The target, an alphaproteobacterial response regulator: MNASGVALIADDDEFFRIALGFILKSKLRFTEIIETGSLDEAIERLSEREDVSLALFDLAMPGMQSVASLAAVRDVHPDLKVAVVSASSRRSDILSALTAGINGYVPKGLGATDLAEAVRAILNGSVYVPPSIAGRASPSEAETPAPGGGVQNERHRTIEFLTPRQREVLQLLVQGFSNKEIARKLKLGEGTVKIHMAALFRSLRVRNRQEAAAAGARLLPMTENRQ

The starting design, an 80-residue minibinder: MKLTKEEFKKYKIVGSFGKILGVGADDKELLKEKQDEIIDFIFEQLESNNPDLEIDIFKYKDNEYILVTFGDSYVLFKKE

The binder laid its β-strands across a helical, nonpolar target patch formed by F15, F16, I18, A19, F22 and I23, bordered by E35 and the stretch from K108 to T113. All structures and binding changes here were computed, and none was confirmed by measurement. Each variant was built on the best design so far, called the parent, and mutations always refer to the binder.

The first variant combined Y65N, at a strand tyrosine resting on target I18, with D72N, at a loop residue grazing target G109. This sequence was predicted to bind far more loosely and was discarded. No reliable complex emerged, perhaps because asparagine could not replace the ring's nonpolar surface.

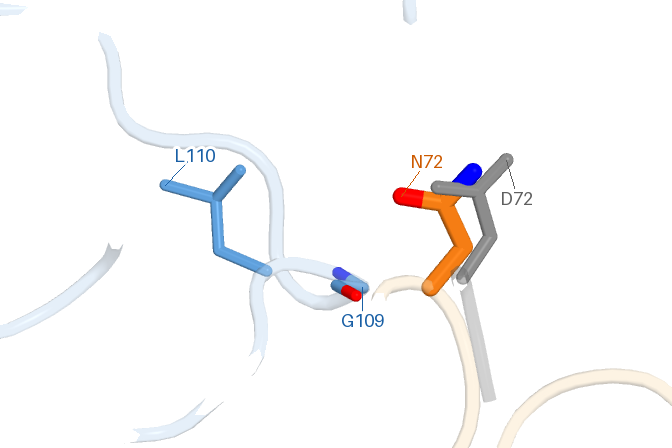
D72N near target G109 and L110, overlaid on the parent's pose, with the old side chain gray, the new one orange and target residues blue. Throughout, dashed lines are the polar contacts of just the one model drawn; the text goes by what most predictions agree on, which may be fewer bonds.

Next, G15L and G71K replaced a strand glycine that brushed target F15 and a loop glycine beside target G109 and G111. The predicted affinity exceeded the parent's, and both were kept. L15 nestled against target F15 and F16, binder L67 gained target F22, and K71 only skimmed G111. Leucine plausibly filled space beside the aromatic rings, though it was not tested alone.

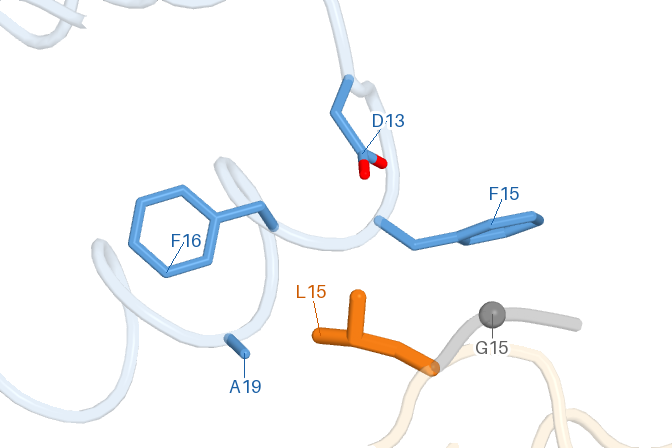
G15L with target D13, F15, F16 and A19.

V14A shortened a valine lying against target F15, while Y74H replaced a tyrosine that contacted target L110 and G111 and hydrogen-bonded to the K108 backbone. The variant was expected to bind much less tightly than the parent. Its placement was uncertain, and either loss of nonpolar bulk could have been responsible.

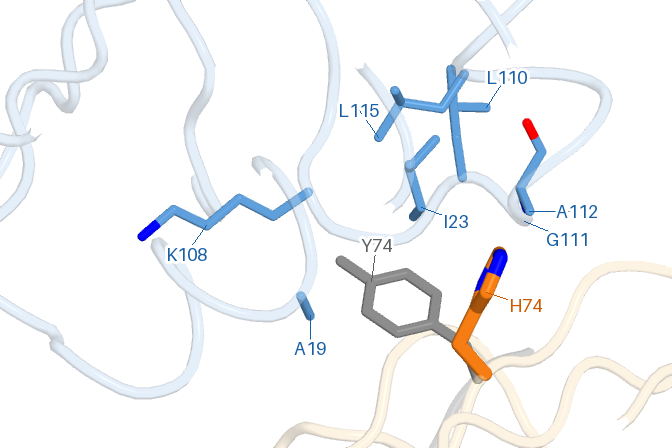
Y74H with target A19, I23, K108, L110, G111, A112 and L115.

F17W enlarged a ring touching target F16 and K108. Alongside it, E54D shortened a glutamate that formed a salt bridge with target K27 and a hydrogen bond with T113. With these introduced, the modelled binder became neither tighter nor weaker, and the parent stayed. W17 additionally reached target A87 and G109, while D54 kept only the salt bridge. The changes may have offset each other, or both mattered little.

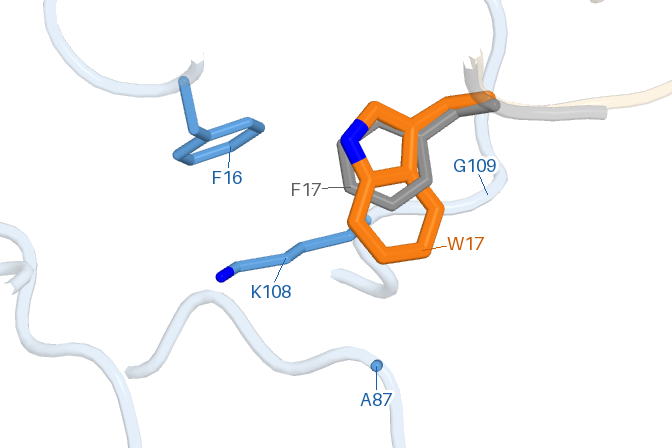
F17W with target F16, A87, K108 and G109.

T69S removed a methyl group from a strand residue against target A112, and K71H changed the lysine skimming target G111. The sequence containing both was predicted to bind more tightly and became the parent. S69 and H71 touched those same residues only lightly, and binder Y60 lost its packing against target E35, so the contacts did not explain the gain.

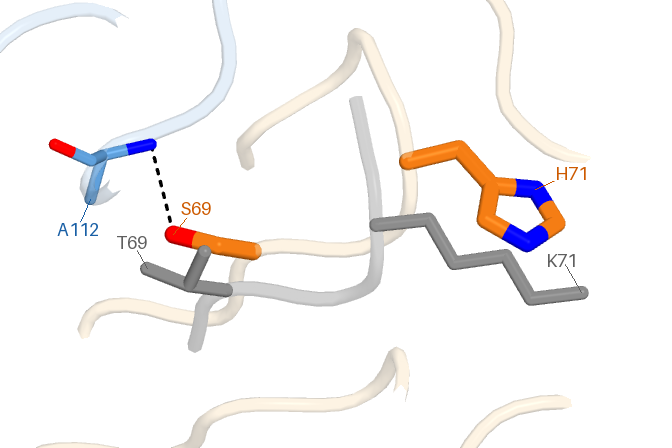
T69S and K71H with target A112.

L15P and F17V then altered the first strand where it met target F15, F16 and K108. They came with E54Y, at the partner of target K27 and T113, and Y74N, at the ring beside target K108, L110 and G111. The computed affinity trailed the parent's by a wide margin, and no dependable binding mode was found. Proline can disrupt a strand and tyrosine lacks glutamate's charge, but no single cause could be isolated.

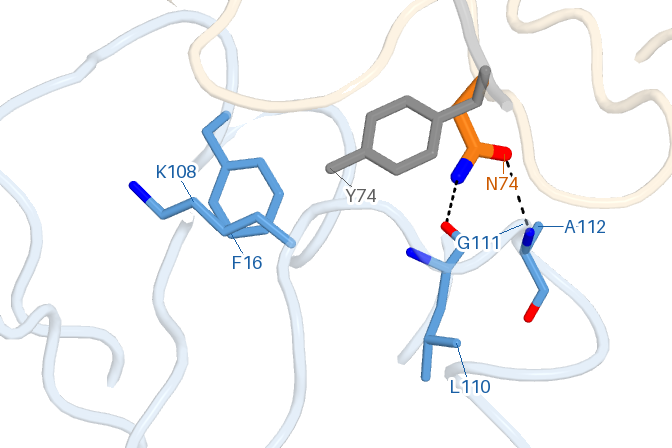
Y74N with target F16, K108, L110, G111 and A112.

F17E replaced the ring against target F16 and K108, Y60H changed a tyrosine touching target I18 and hydrogen-bonded to E35, and S73A altered a serine near target G109 and G111. This variant was expected to bind more tightly than the parent, and all three were carried forward. E17 and H60 preserved their predecessors' contacts, A73 grazed G111, and binder Y74 gained target I23. Glutamate may have suited the positive K108, although no salt bridge appeared.

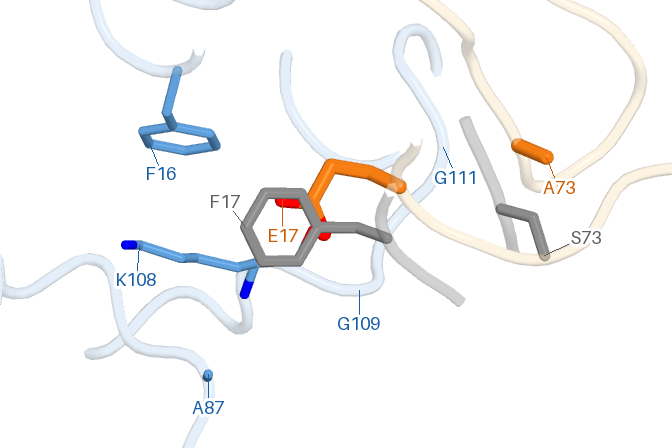
F17E and S73A with target F16, A87, K108, G109 and G111.

The next variant joined L21V, in a loop without lasting target contact, to H71K, D72N and Y74L. H71 had brushed target G111, D72 had made a backbone hydrogen bond to G111 while sitting near the like-charged target D114, and Y74 had lain against target I23, G111 and A112. With all four, the binder became tighter in the model and took over as parent.

K71 now made the backbone bond to G111 and a salt bridge with D114, while L74 retained the tyrosine's contacts. Binder S69 and E54 gained hydrogen bonds to the target's A112 backbone and T113, respectively, although binder E17 approached the like-charged target D13. Trading repulsion for attraction at D114 probably helped. The tolerance of D72N here also pointed to Y65N as the first variant's likelier problem.

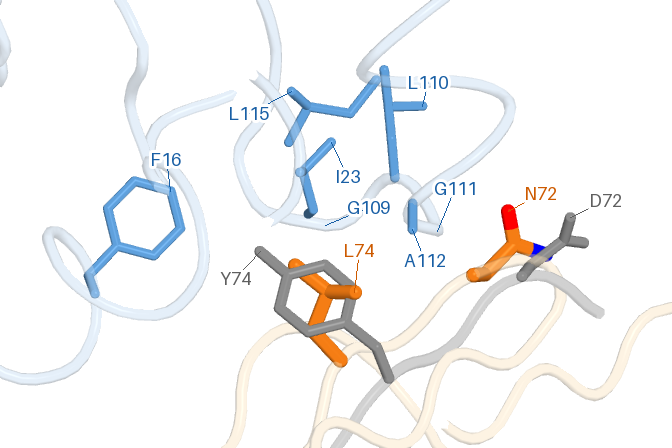
Y74L and D72N with target F16, I23, G109, L110, G111, A112 and L115.

E54Q neutralized the partner of target K27 and T113, D56E lengthened a residue against target F22, and Y65V removed a ring touching target F15 and I18. This sequence was predicted to bind far more loosely. Q54 lost both interactions, E56 stayed on F22, and V65 hardly reached I18. The binder shifted, and its L15 left target F15 and F16, suggesting that the charge, the ring or both had held it in register.

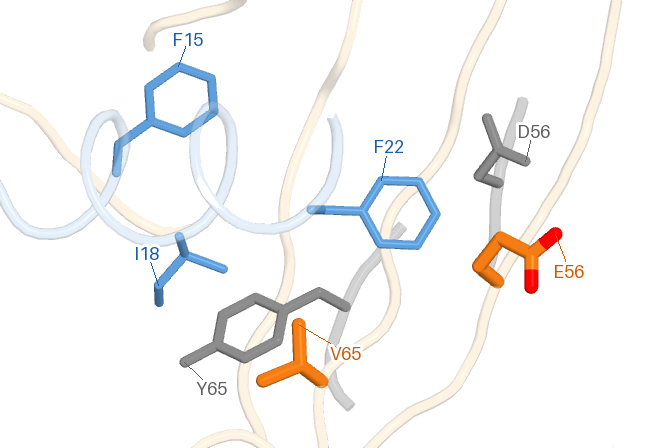
Y65V and D56E with target F15, I18 and F22.

F58N replaced a strand phenylalanine spanning target I18 and F22, and N72W enlarged a residue skirting target G109, L110 and G111. The predicted affinity fell far below the parent's. N58 retained only F22, W72 made little contact, and binder L15 again lost both target phenylalanines. A small polar amide was probably poor cover for this hydrophobic surface, though tryptophan may have contributed.

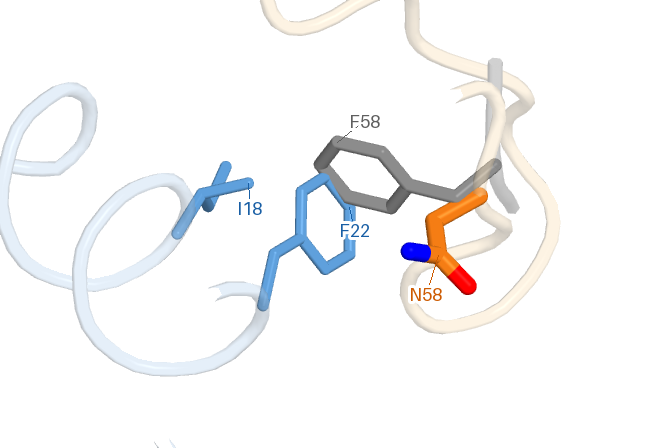
F58N with target I18 and F22.

Y65V, L67P and F70L all fell in the third strand, where Y65 met target F15 and I18, L67 met F22 and I23, and F70 grazed G111. The variant was expected to bind much less tightly, and it could not be placed with confidence. Proline lacks the backbone NH used in strand pairing, so damage to the sheet may have compounded the loss of the ring.

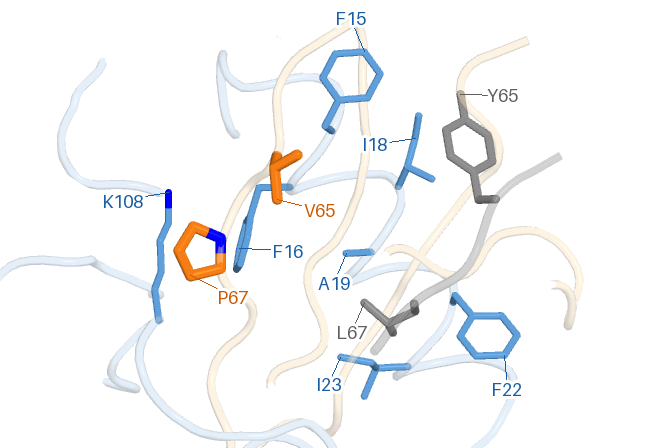
L67P and Y65V overlaid on the parent's pose, with target F15, F16, I18, A19, F22, I23 and K108.

F58Y added a hydroxyl to the ring on target I18 and F22, and K71L replaced the partner of target G111 and D114. With them came L74S, at the leucine against target I23, G111 and A112, and L76M, at the one against target F15 and I18. Together they made a far weaker binder in the model. Y58 and M76 kept their contacts, with M76 adding target A19. L71 disengaged, however, and S74 exchanged its packing for a hydrogen bond to the A112 backbone, making these two the likelier causes.

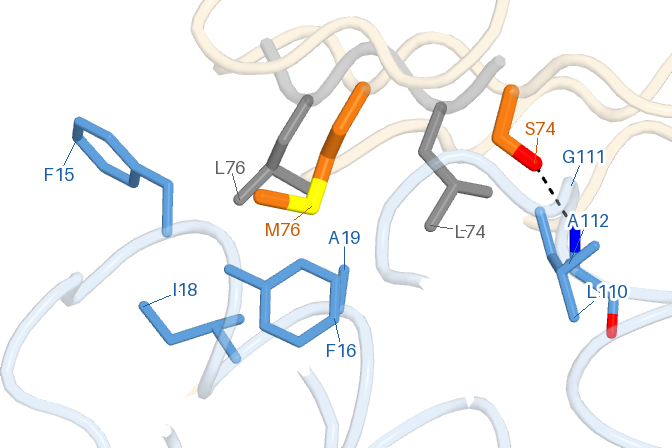
L74S and L76M with target F15, F16, I18, A19, L110, G111 and A112.

V14W enlarged the valine on target F15, and N72S shortened the residue skirting target G109 to G111. The sequence containing them was predicted to bind far more loosely. S72 stayed peripheral, and W14 reached target E14, F15 and I18, but binder L15 lost F15 and F16, and binder E17 lost F16. The bulky indole apparently gained contacts at its neighbors' expense.

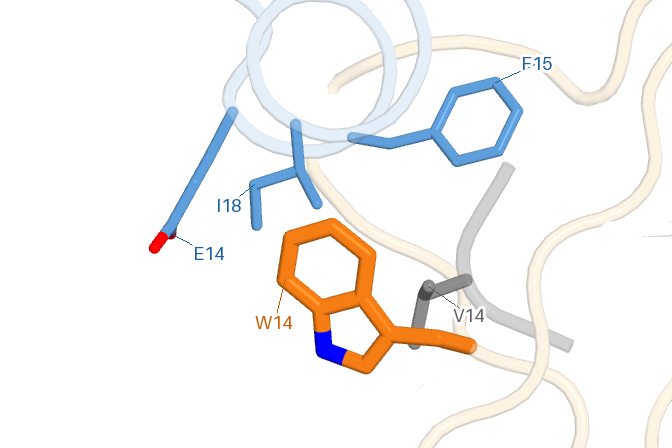
V14W with target E14, F15 and I18.

L3I and V21L changed loop residues with no persistent target contact, while E17Y replaced the glutamate against target F16 and K108 and near D13. The computed affinity roughly equalled that of the parent, which was retained. Y17 kept both packing partners, hydrogen-bonded to K108 and removed the charge conflict, while binder L74 lost target G111. Position 17 seemed to accept quite different side chains.

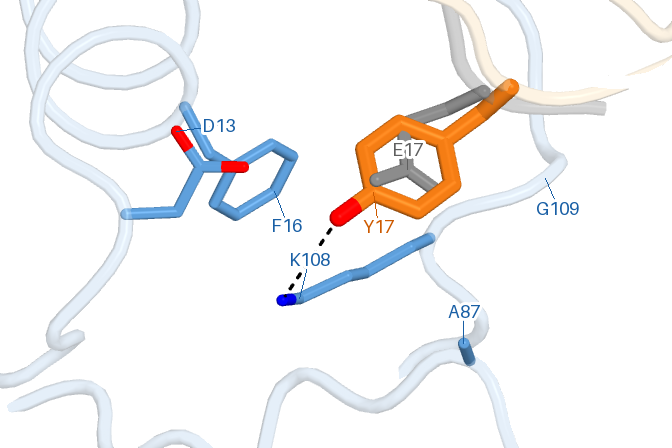
E17Y with target D13, F16, A87, K108 and G109.

E54D again shortened the partner of target K27 and T113, this time with L76K at the leucine against target F15 and I18. The variant was expected to bind much less tightly, and gave no trustworthy complex. Since E54D had been tolerated in an earlier combination, burying a lysine charge in the nonpolar patch was the likelier cause.

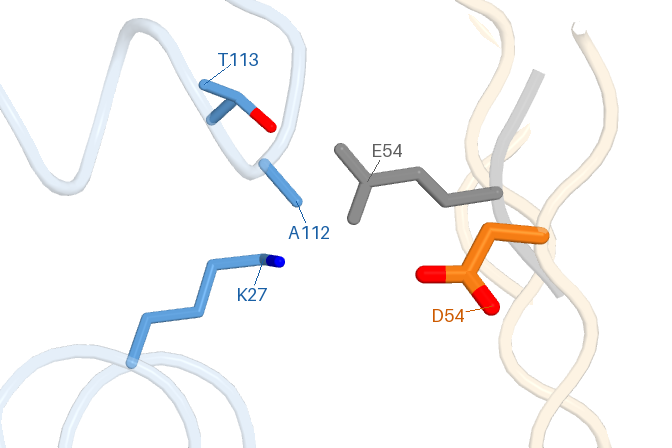
E54D with target K27, A112 and T113.

F58A, Y65E and L67V changed three residues that together covered target F15, I18, F22 and I23. Once they were introduced, the predicted binding became far weaker. No convincing arrangement remained, presumably because the mutations stripped away hydrophobic surface and put a charge in its place.

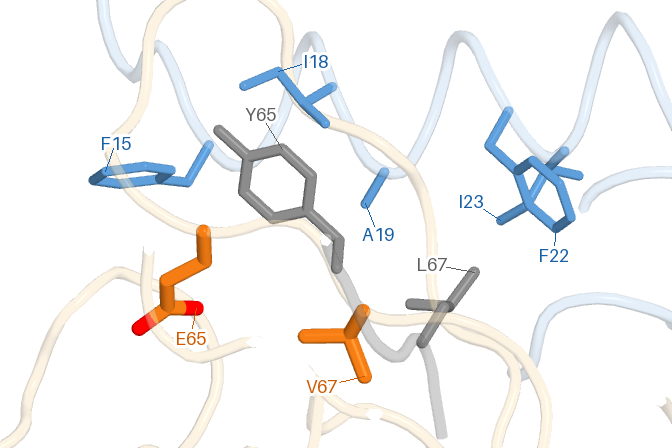
L67V and Y65E overlaid on the parent's pose, with target F15, I18, A19, F22 and I23.

The best design overall carried G15L, F17E, L21V, Y60H, T69S, G71K, D72N, S73A and Y74L. It had a confidently modelled interface and was predicted to bind far more tightly than the starting design.

Its sequence: MKLTKEEFKKYKIVLSEGKIVGVGADDKELLKEKQDEIIDFIFEQLESNNPDLEIDIFKHKDNEYILVSFKNALVLFKKE

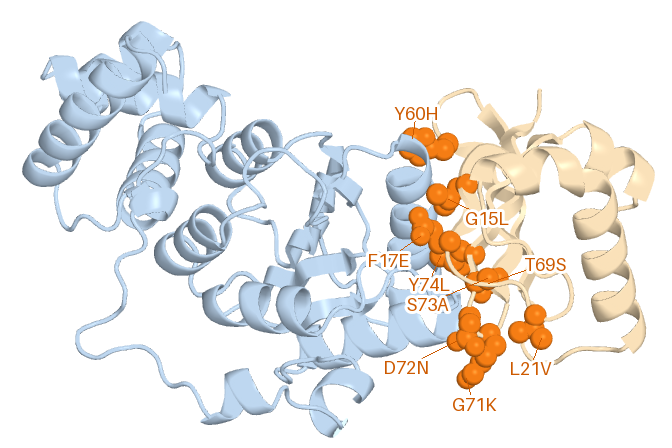
The final complex, with the target pale blue, the binder pale orange and side chains differing from the start as orange spheres.

For this target, the predictions favored continuous hydrophobic cover over F15, F16, I18, F22 and I23. The binder supplied it with rings at F58 and Y65, a compact V14, and leucines at 15, 67, 74 and 76. Around that core, they favored an acid at binder 54 for target K27, lysine at 71 with a neutral 72 near target D114, a small serine at 69 beside target A112, and a hydrogen-bonding ring at 60 for target E35. Binder position 17 was more permissive. Because mutations came in groups, these individual preferences remained inferences, but the predictions consistently disfavored variants with strand prolines, tryptophan at 14, or small, polar or charged replacements in the hydrophobic core.